# A nanobody on the helix and loop surface of a STAS domain

The target was a STAS domain-containing protein from Nocardiaceae, a member of a domain family named after sulfate transporters and anti-sigma factor antagonists. The surface covered by the binder, a nanobody, was built from helices and the loops beside them. Much of it was greasy, lined with isoleucine, leucine, valine, alanine and phenylalanine, with threonines among them. It also had backbone groups within reach of hydrogen bonds. A good partner therefore had to offer hydrophobic side chains and well-placed polar ones.

Both the complexes and the verdicts on binding described here were computed from models; none was measured in a laboratory.

Target sequence: MTVTPHNLDDEGTTRSKAMAESTVAVAATGAIFTSVSAGTDAVLVRVHGDIDMRSAPILRDYICGRVSVGVRLVLDLTNVGFFGIAGLTVFTALDETVESAGTTWCLVEGHAVHRLLEATSVVPSVRRFTTVDSAL

Starting binder sequence: QVQLVESGGGLVQAGGSLRLSCAASGIIFRGGFNGWYRQAPGKERELVAGIEGISGRTYYADSVKGRFTISRDNAKNTVYLQMNSLKPEDTAVYYCAAITEDYGLKKYWGQGTQVTVSS

In silico complex, binder last:
């Protein structure tokens, strides 16, 4: 249902004061999710730990709750040590949620995510970056 | 041992349809990632369609979206690719694959089945 790599063309221009907030949830198995506003037009969601069959549903609920009208979502998976096949459902859930909210998201991938995407050859519908700075 | 056996390939005229099947033994498709990949001469192997383990969510290459449908019959441990409105550029060897998460990513391939679409 989602195979287009060109969904994100709009970049916010401000990153000032983005570091003001605010850790939210710890998933089962030790995964930690945090989020912070990046200026007025973006939210940066960061994940540390492993995304597997147990933590992927929790991450889905968390990140979908961070989607807001007029705010793009940057998903930072650079600190994920294991990213399993169940993690692909996070991407499809984000696709659906941002479409409903009329906003966008993009992916900052790390080694674990890259390995899975290479193995499956799944192409996410959004732009992929290797660093947070390039995605903001 | 794991075996993936593709069937259903062949020669078909443009606009026609084919249904590919991939039957597995020694592995259960549920719980992994199953995909159909294709390789035309001189080109890299590409994902055509995939179906994700438990959730059943599907993925398609842009070039086949709306024309091809992947499905899975867990009772038969079989994955299908329904290919409609075939075009000459769909001509390739089609491979079934299963990807599992057992300590890293282990990928199993079928032998491939030729699909040839004549103009």
């Amino acid at each position: 249902m989602t195979v287009t790599p060109h969904n994100l063309d709009d970049e916010g221009t401000t990153r000032s004061k983005a570091m003001a907030e605010s850790t939210v949830a710890v998933a089962a198995t030790g995964a930690i999710f945090t989020s912070v506003s990046a200026g007025t037009d973006a939210v940066l969601v960061r994940v540390h730990g492993d995304i597997d069959m147990r933590s992927a549903p929790i991450l889905r609920d968390y990140i979908c709750g961070r989607v807001s009208v007029g705010v793009r979502l940057v998903l930072d998976l650079t600190n994920v040590g294991f990213f399993g096949i169940a993690g692909l459902t996070v991407f499809t859930a984000l696709d659906e949620t941002v479409e409903s909210a009329g906003t966008t998201w993009c992916l900052v991938e790390g080694h674990a995510v890259h390995r899975l995407l290479e193995a499956t050859s799944v192409v996410p519908s959004v732009r992929r970056f290797t660093t947070v700075d390039s995605a903001l | 041992q794991v075996q993936l056996v593709e069937s259903g390939g062949g020669l078909v005229q443009a606009g026609g349809s084919l249904r590919l099947s991939c039957a597995a033994s020694g592995i259960i498709f549920r719980g992994g990632f199953n995909g159909w990949y294709r390789q035309a001469p001189g080109k890299e192997r590409e994902l055509v369609a995939g179906i994700e383990g438990i959730s059943g969510r599907t993925y398609y290459a842009d070039s086949v979206k709306g024309r091809f449908t992947i499905s899975r019959d867990n009772a038969k441990n079989t994955v299908y690719l329904q290919m409609n409105s075939l075009k000459p550029e769909d001509t390739a060897v089609y491979y079934c694959a299963a990807i599992t998460e057992d300590y890293g990513l282990k990928k199993y391939w079928g032998q491939g089945t030729q699909v040839t679409v004549s103009s």

Residues are numbered sequentially along each chain. In the starting complex, the binder's Phe33, in the first binding loop (CDR1), sat against the target's Ile85, Leu88, Thr120 and Val122. From CDR2, Glu52 touched Ile85, Arg57 bonded to Thr92 and Glu96, and Tyr59 lay on Leu88, Thr92 and Val122. From CDR3, Ile99 met Thr120, Glu101 met Gly84 and Ile85, Leu105 met Arg115, Leu116 and Ala119, and Lys107 met Ala119. The framework residues Tyr37 and Leu47 covered Thr120, Ser121 and Val122. This design was the first baseline.

1. The first mutant combined proline in place of Ile99 with arginine in place of Glu101, both in CDR3. Predicted call on the pair: much worse. In the baseline, Ile99 rested on the target's Thr120, while the Glu101 side chain hydrogen-bonded to the backbone of Ile85. The mutant gave no dependable placement on the target, so its contacts could not be read. Arginine reversed the charge at position 101, which may have cost that bond. The baseline stayed.

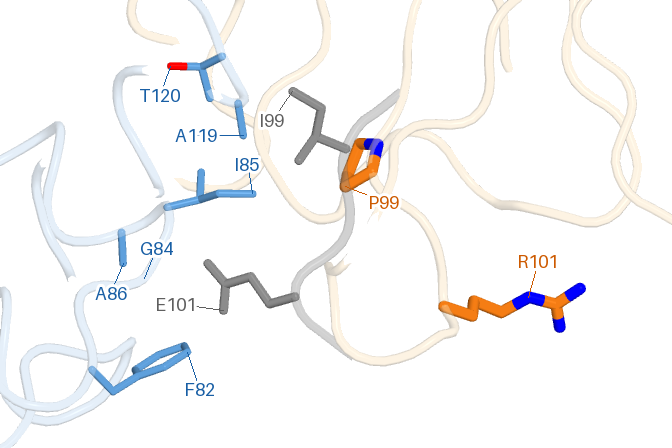
Arginine in place of Glu101 and proline in place of Ile99, laid onto the baseline's pose, with old side chains gray, new ones orange and target residues, including Gly84, Ile85 and Thr120, blue. Dashes in these pictures mark polar contacts in a single prediction; the text follows the consensus of the predictions, so the two can differ.

2. The next mutant carried histidine in place of Phe33 in CDR1 and proline in place of Arg57 in CDR2. What the pair produced, where the target was concerned, was much weaker predicted binding. Phe33 had sat among the target's Ile85, Leu88, Thr120 and Val122, and Arg57 had bonded to Thr92 and Glu96. The model found no reliable arrangement to replace these contacts. Histidine is more polar than phenylalanine, so it probably suited the greasy patch less well. The baseline was unchanged.

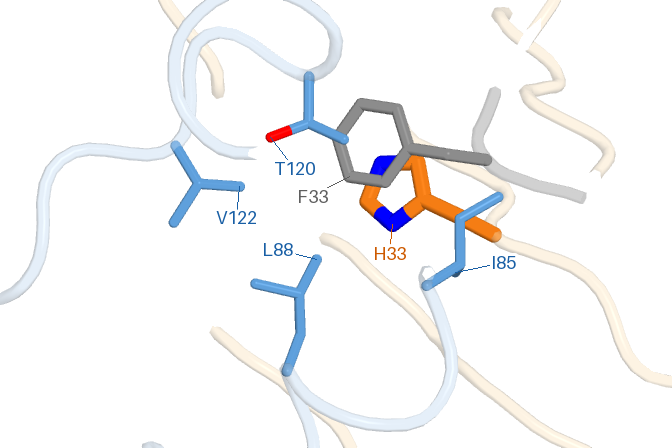
Histidine in place of Phe33, near the target's Ile85, Leu88, Thr120 and Val122.

3. This mutant had alanine in place of Gly32 in CDR1 and proline in place of Ile99 in CDR3. As a result of the two mutations, predicted affinity fell sharply. Gly32 had only grazed the target's Ile85, whereas Ile99 had a firmer contact with Thr120. Again no trustworthy pose emerged. Proline offers less hydrophobic side chain than isoleucine, a possible reason for the loss, though alanine's share remained unknown. The baseline stayed.

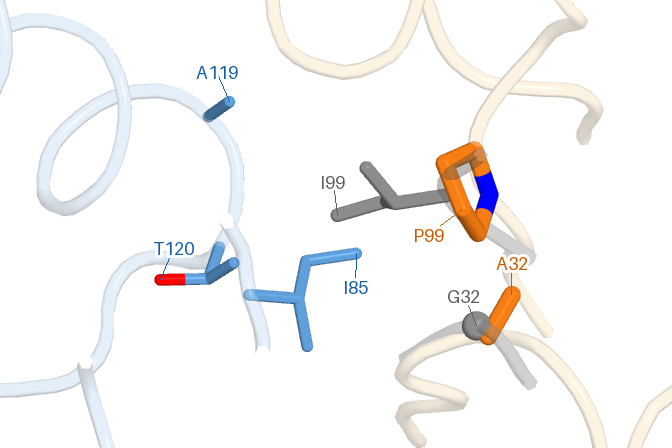
Proline in place of Ile99 and alanine in place of Gly32, laid onto the baseline's pose near the target's Ile85, Ala119 and Thr120.

4. Here asparagine stood in place of Glu52 in CDR2, and aspartate in place of Glu101 in CDR3. With both in the binder, the complex was predicted to form more readily. The Asn52 side chain hydrogen-bonded to the backbone of the target's Ile85, where Glu52 had only leaned on that residue. Asp101 kept its own bond to the Ile85 backbone and added contact with Phe82. Nearby, the binder's Ile54 now reached Ile85 and Ala86, although Arg57 lost its salt bridge with Glu96. The shorter side chains may have fitted better, but the pair was not separated. This mutant became the new baseline.

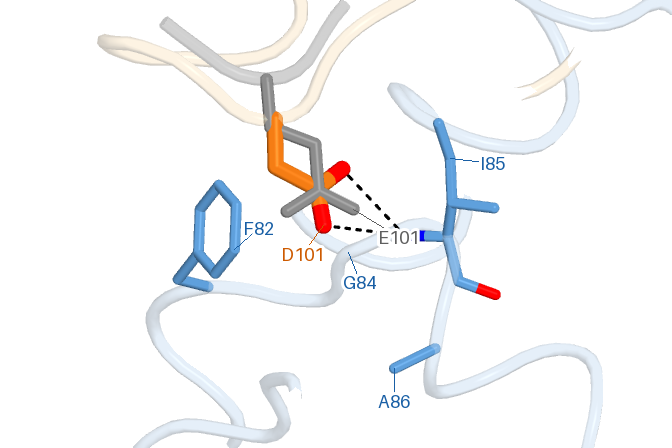
Aspartate in place of Glu101, near the target's Phe82, Gly84, Ile85 and Ala86.

5. The next mutant had serine in place of Thr100 and methionine in place of Leu105, both in CDR3. Once both were in the sequence, modelled affinity was lower. Position 100 brushed the target's Ile85 before and after. Leu105 had touched Phe82 and Leu116; Met105 kept Leu116 but exchanged Phe82 for Arg115. That modest exchange did not clearly explain the result. The baseline, with Asn52 and Asp101, was retained.

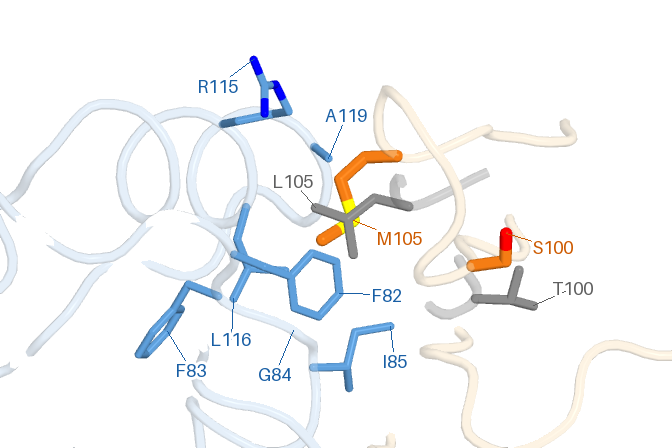
Methionine in place of Leu105 and serine in place of Thr100, near the target's Phe82, Ile85, Arg115 and Leu116.

6. Two CDR2 mutations came next: histidine in place of Asn52 and asparagine in place of Ile54. Bottom line on the pair: poorer predicted binding. His52 contacted the target's Ile85, Leu88 and Thr89 but lost the hydrogen bond to the Ile85 backbone. Ile54 had covered Met53, Ile85 and Ala86, while Asn54 only skimmed Met53. Placing a polar side chain at 54, against a hydrophobic surface, may have contributed, even though Phe33 regained Leu88. The baseline held.

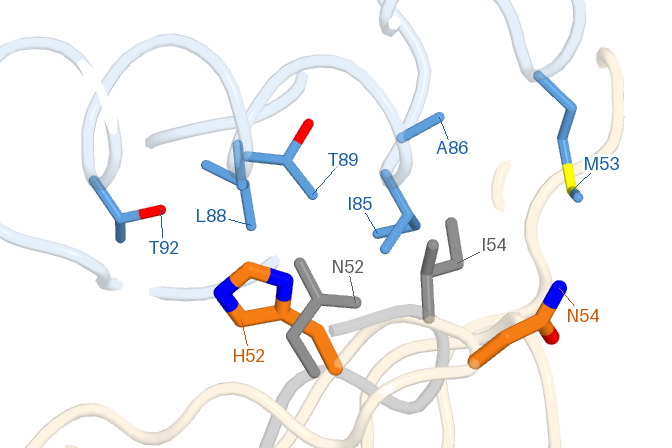
Histidine in place of Asn52 and asparagine in place of Ile54, near the target's Met53, Ile85, Ala86 and Leu88.

7. This mutant joined histidine in place of Tyr59 in CDR2 to threonine in place of Ile99 in CDR3. Predicted call on the pair: much worse. Tyr59 had lain against the target's Val122, and Ile99 against Ile85 and Thr120. The modelled complex lost any dependable arrangement. Threonine is smaller and more polar than isoleucine, which may have weakened the CDR3 contact, but histidine could equally have been responsible. The baseline was kept.

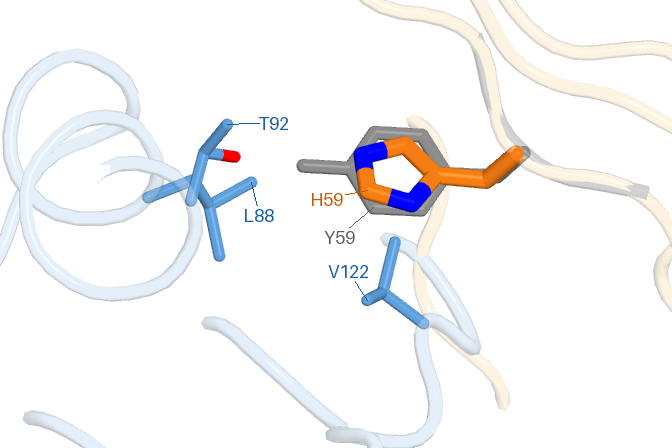
Histidine in place of Tyr59, laid onto the baseline's pose near the target's Leu88, Thr92 and Val122.

8. Next came glutamate in place of Asn52 and glycine in place of Ser55, both in CDR2. What they produced, where the target was concerned, was weaker predicted binding. Glu52 merely grazed Ile85, Leu88 and Thr89, without the hydrogen bond Asn52 had made to the Ile85 backbone. Gly55 lost the slight touch Ser55 had on Thr89, and Ile54 left Ile85 and Ala86. The binder's Tyr103 gained contacts with the target's Asp50, Phe82 and Arg115, evidently not enough to compensate. Glutamate's greater length and its charge may have suited this spot less well. The baseline stayed.

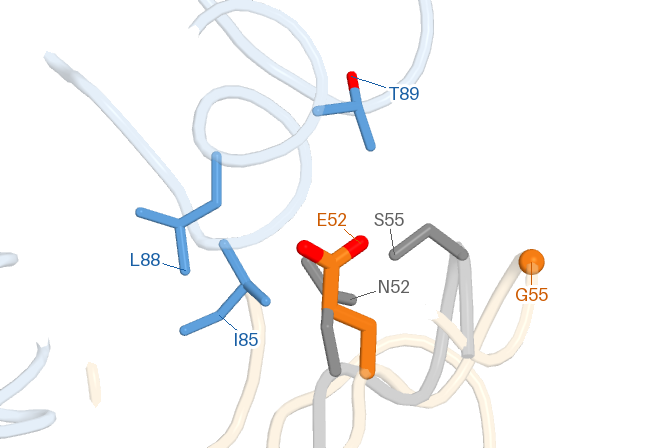
Glutamate in place of Asn52 and glycine in place of Ser55, near the target's Ile85, Leu88 and Thr89.

9. Another CDR2 pair followed: asparagine in place of Ser55 and leucine in place of Tyr59. As a result of these mutations, predicted affinity held at about the same level. Asn55 made fuller contact with the target's Thr89, and Leu59 kept Tyr59's place against Val122. Arg57 exchanged its hydrogen bond to Thr92 for a salt bridge with Glu96. Leucine, being hydrophobic, could plausibly stand in for tyrosine beside a valine. With no clear gain, the baseline was not replaced.

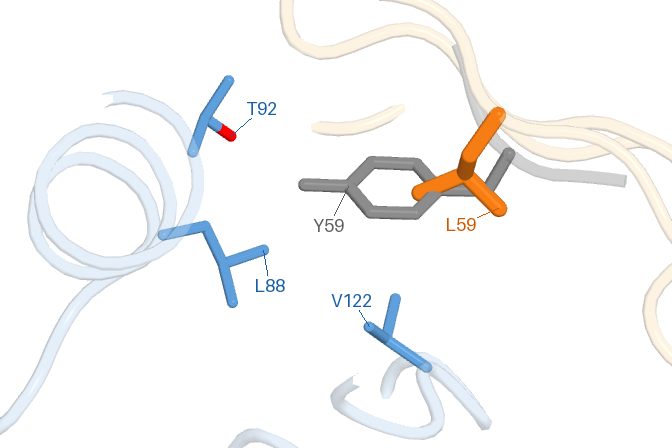
Leucine in place of Tyr59, near the target's Leu88, Thr92 and Val122.

10. This mutant contained tryptophan in place of Tyr59 in CDR2 and glycine in place of Asp101 in CDR3. With both in the binder, the complex was predicted to form far less readily. Tyr59 had touched the target's Val122. Asp101 had met Phe82, Gly84 and Ile85, and its side chain had bonded to the Ile85 backbone. Glycine has no side chain to make that bond, a likely handicap, though the bulkier tryptophan was not tested alone. No reliable pose remained, and the baseline was kept.

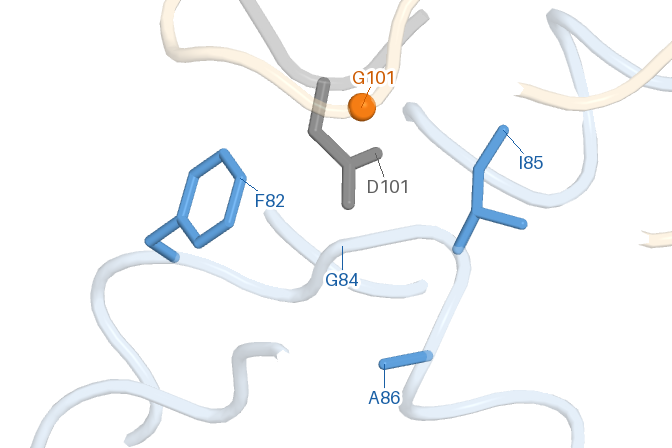
Glycine in place of Asp101, near the target's Phe82, Gly84, Ile85 and Ala86.

11. In CDR3, glutamate in place of Asp101 was paired with arginine in place of Lys107. Once both were in the sequence, predicted affinity was lower. Glu101 preserved the listed contacts with the target's Phe82, Gly84 and Ile85, including the hydrogen bond to the Ile85 backbone. Arg107 even extended Lys107's bonding from the backbone of Ala119 to that of Glu118. The contacts therefore did not account for the drop. The baseline stayed.

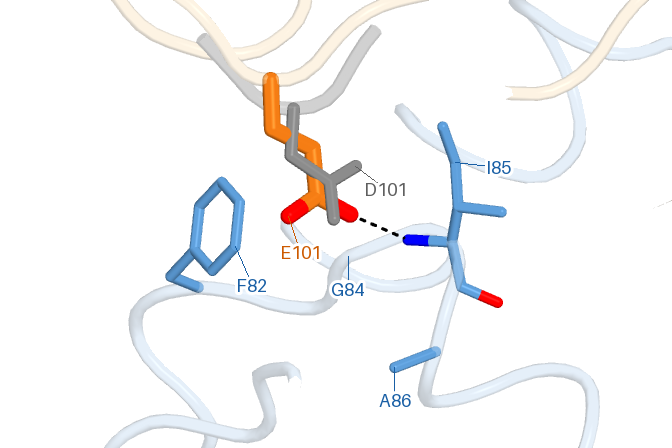
Glutamate in place of Asp101, near the target's Phe82, Gly84, Ile85 and Ala86.

12. The next pair was serine in place of Gly31 in CDR1 and lysine in place of Ile54 in CDR2. Bottom line: much poorer predicted binding. Gly31 had barely met the target's Ile85, while Ile54 had covered Met53, Ile85 and Ala86. The model no longer settled on a dependable complex. Lysine put a charge where a hydrophobic side chain had faced hydrophobic neighbors, a plausible source of trouble. The baseline was unchanged.

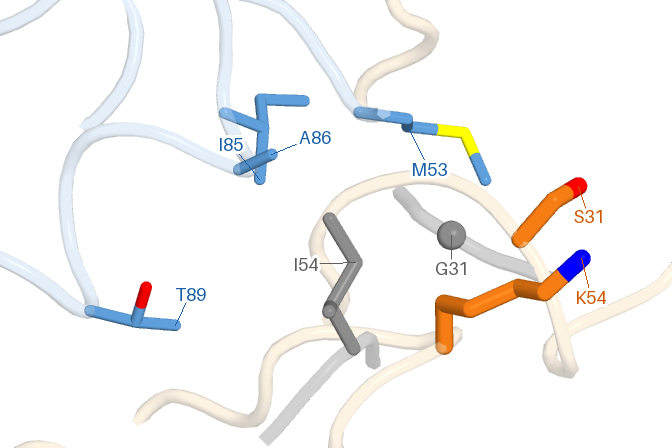
Lysine in place of Ile54 and serine in place of Gly31, near the target's Met53, Ile85, Ala86 and Thr89.

13. This mutant had leucine in place of Phe33 in CDR1 and isoleucine in place of Asp101 in CDR3. Predicted call on the pair: much worse. Phe33 had contacted the target's Ile85, Thr120 and Val122, and Asp101 had bonded to the Ile85 backbone. No trustworthy pose survived. Isoleucine's hydrocarbon side chain cannot make such a hydrogen bond, which may have mattered, but the effect of losing the aromatic ring at 33 was not isolated. The baseline was retained.

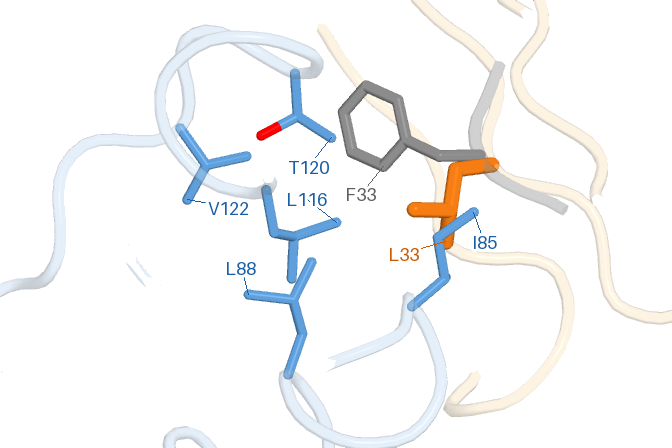
Leucine in place of Phe33, laid onto the baseline's pose near the target's Ile85, Leu88, Thr120 and Val122.

14. Proline in place of Gly31 in CDR1 came with isoleucine in place of Leu105 in CDR3. What the pair produced, where the target was concerned, was tighter predicted binding. Pro31 gave up Gly31's faint touch on Ile85. Ile105 met the target's Arg115 and Leu116 but not Phe82, the same pattern seen with Met105, so those contacts alone could not explain the gain. Lys107 also settled against Ala119, while Arg57 lost its bond to Thr92. Neither mutation could be credited separately. This mutant became the new baseline.

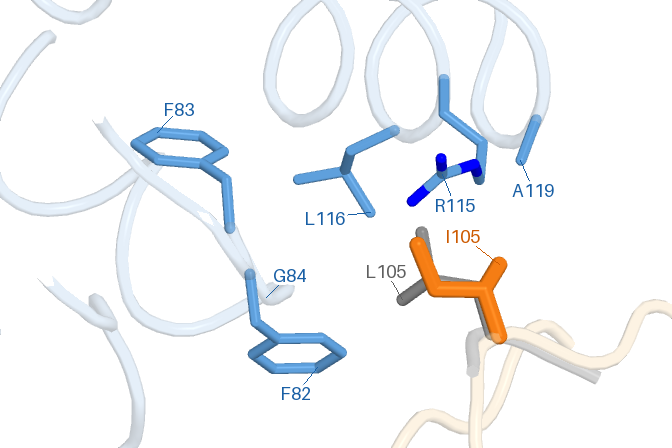
Isoleucine in place of Leu105, near the target's Phe82, Arg115, Leu116 and Ala119.

15. From there, glycine in place of Pro31 restored the original CDR1 residue, alongside lysine in place of Arg57 in CDR2. As a result of the two mutations, predicted affinity increased. Gly31 again brushed the target's Ile85, and Lys57, like Arg57 before it, only grazed Thr92. Lysine preserved the positive charge, but such faint contacts left the improvement largely unexplained. This mutant became the baseline, now with Asn52, Lys57, Asp101 and Ile105.

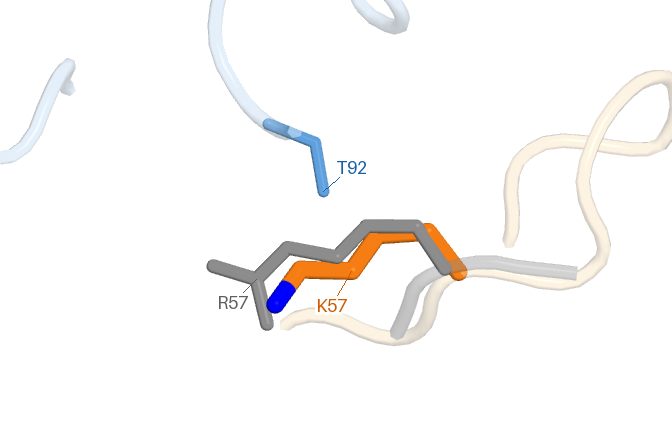
Lysine in place of Arg57, near the target's Thr92.

16. Two CDR3 mutations followed: tryptophan in place of Ile99 and lysine in place of Asp101. With both in the binder, the complex was predicted to form far less readily. Ile99 had rested on the target's Ala119 and Thr120; Asp101 had met Phe82 and Ile85 and bonded to the Ile85 backbone. No dependable pose remained. Lysine reversed the charge at 101, a likely problem, while tryptophan's much larger side chain may have added another. The baseline stayed.

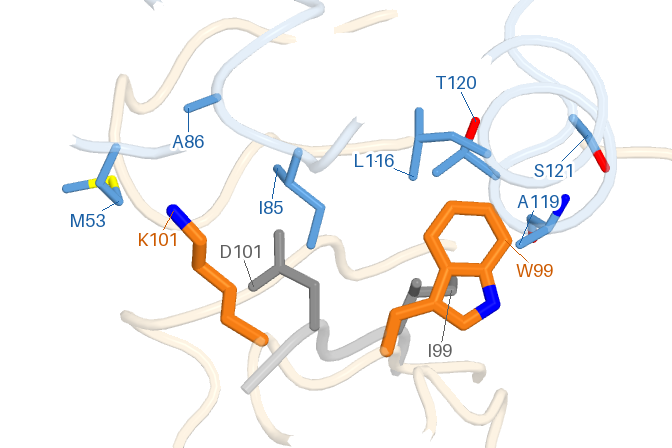
Tryptophan in place of Ile99 and lysine in place of Asp101, laid onto the baseline's pose near the target's Ile85, Ala119 and Thr120.

17. The last mutant had glutamate in place of Asp101 and valine in place of Ile105, both in CDR3. Once both were in the sequence, predicted affinity was much lower. Glu101 kept the hydrogen bond to the target's Ile85 backbone and also touched Gly84. Val105 moved from Phe82 to Leu116, and Phe33 lost Leu88. Valine's smaller side chain may have filled the space less well, but these shifts looked too small to explain so large a drop. The baseline was not replaced.

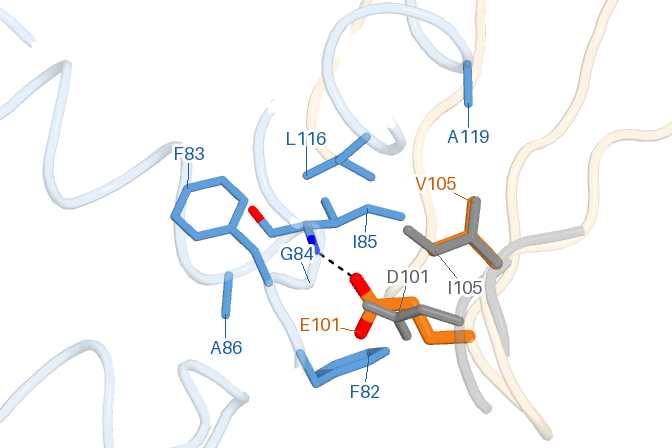
Glutamate in place of Asp101 and valine in place of Ile105, near the target's Phe82, Ile85, Leu116 and Ala119.

The best design overall was therefore the mutant from paragraph 15. It differed from the start by asparagine in place of Glu52, lysine in place of Arg57, aspartate in place of Glu101 and isoleucine in place of Leu105, and it was predicted to bind far better.

Final binder sequence: QVQLVESGGGLVQAGGSLRLSCAASGIIFRGGFNGWYRQAPGKERELVAGINGISGKTYYADSVKGRFTISRDNAKNTVYLQMNSLKPEDTAVYYCAAITDDYGIKKYWGQGTQVTVSS

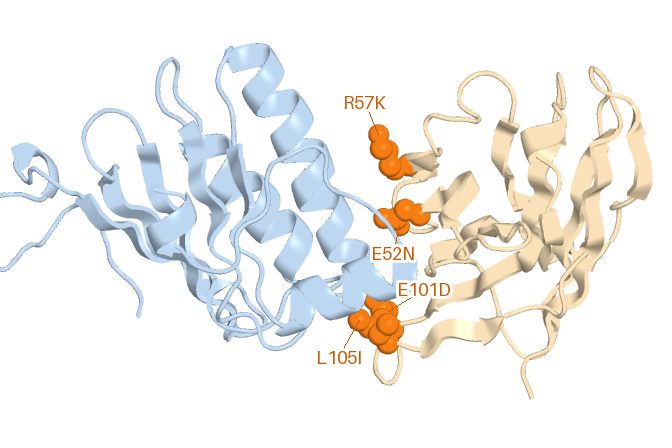
The whole final complex, with the target pale blue, the binder pale orange and the side chains that differ from the start shown as orange spheres.

What this target wanted, according to the predictions, was a greasy core framed by precise hydrogen bonds. The predictions favored keeping phenylalanine at 33, against Ile85, Leu88, Thr120 and Val122, and isoleucine at 99, against Ala119 and Thr120. Every replacement tried at either position ranked much worse, though always with a partner mutation. Isoleucine also looked preferable at 54, over Met53, Ile85 and Ala86; polar asparagine and charged lysine both appeared in losing pairs.

Polar positions needed the right size as well as the right chemistry. Asparagine at 52 and a short acid at 101 both reached the backbone of Ile85. At 101, basic, hydrophobic and glycine replacements all accompanied large losses. Even glutamate, which kept the bond, ranked lower both times it replaced aspartate, again in company. At 52, glutamate and histidine were likewise found in weaker pairs.

Other lessons were softer. Isoleucine at 105 belonged to a winning pair, while methionine and valine belonged to losing ones. Lysine at 57 was acceptable, with little visible contact to explain why. Position 59 seemed to tolerate leucine beside Val122, but the pairs with histidine or tryptophan failed. Lysine at 107 bonded to the Ala119 backbone, and arginine there brought no demonstrated benefit. Position 31 remained unsettled, since proline and the return to glycine each came with a gain. Tyr37 and Leu47, which supported the edge around Ala119 to Ser121, were never varied, so their importance was only suggested by their contacts. The safest reading is to protect the hydrophobic core, keep the side-chain bonds to the Ile85 backbone, and avoid reversing the charge at 101 or placing polar groups at 54.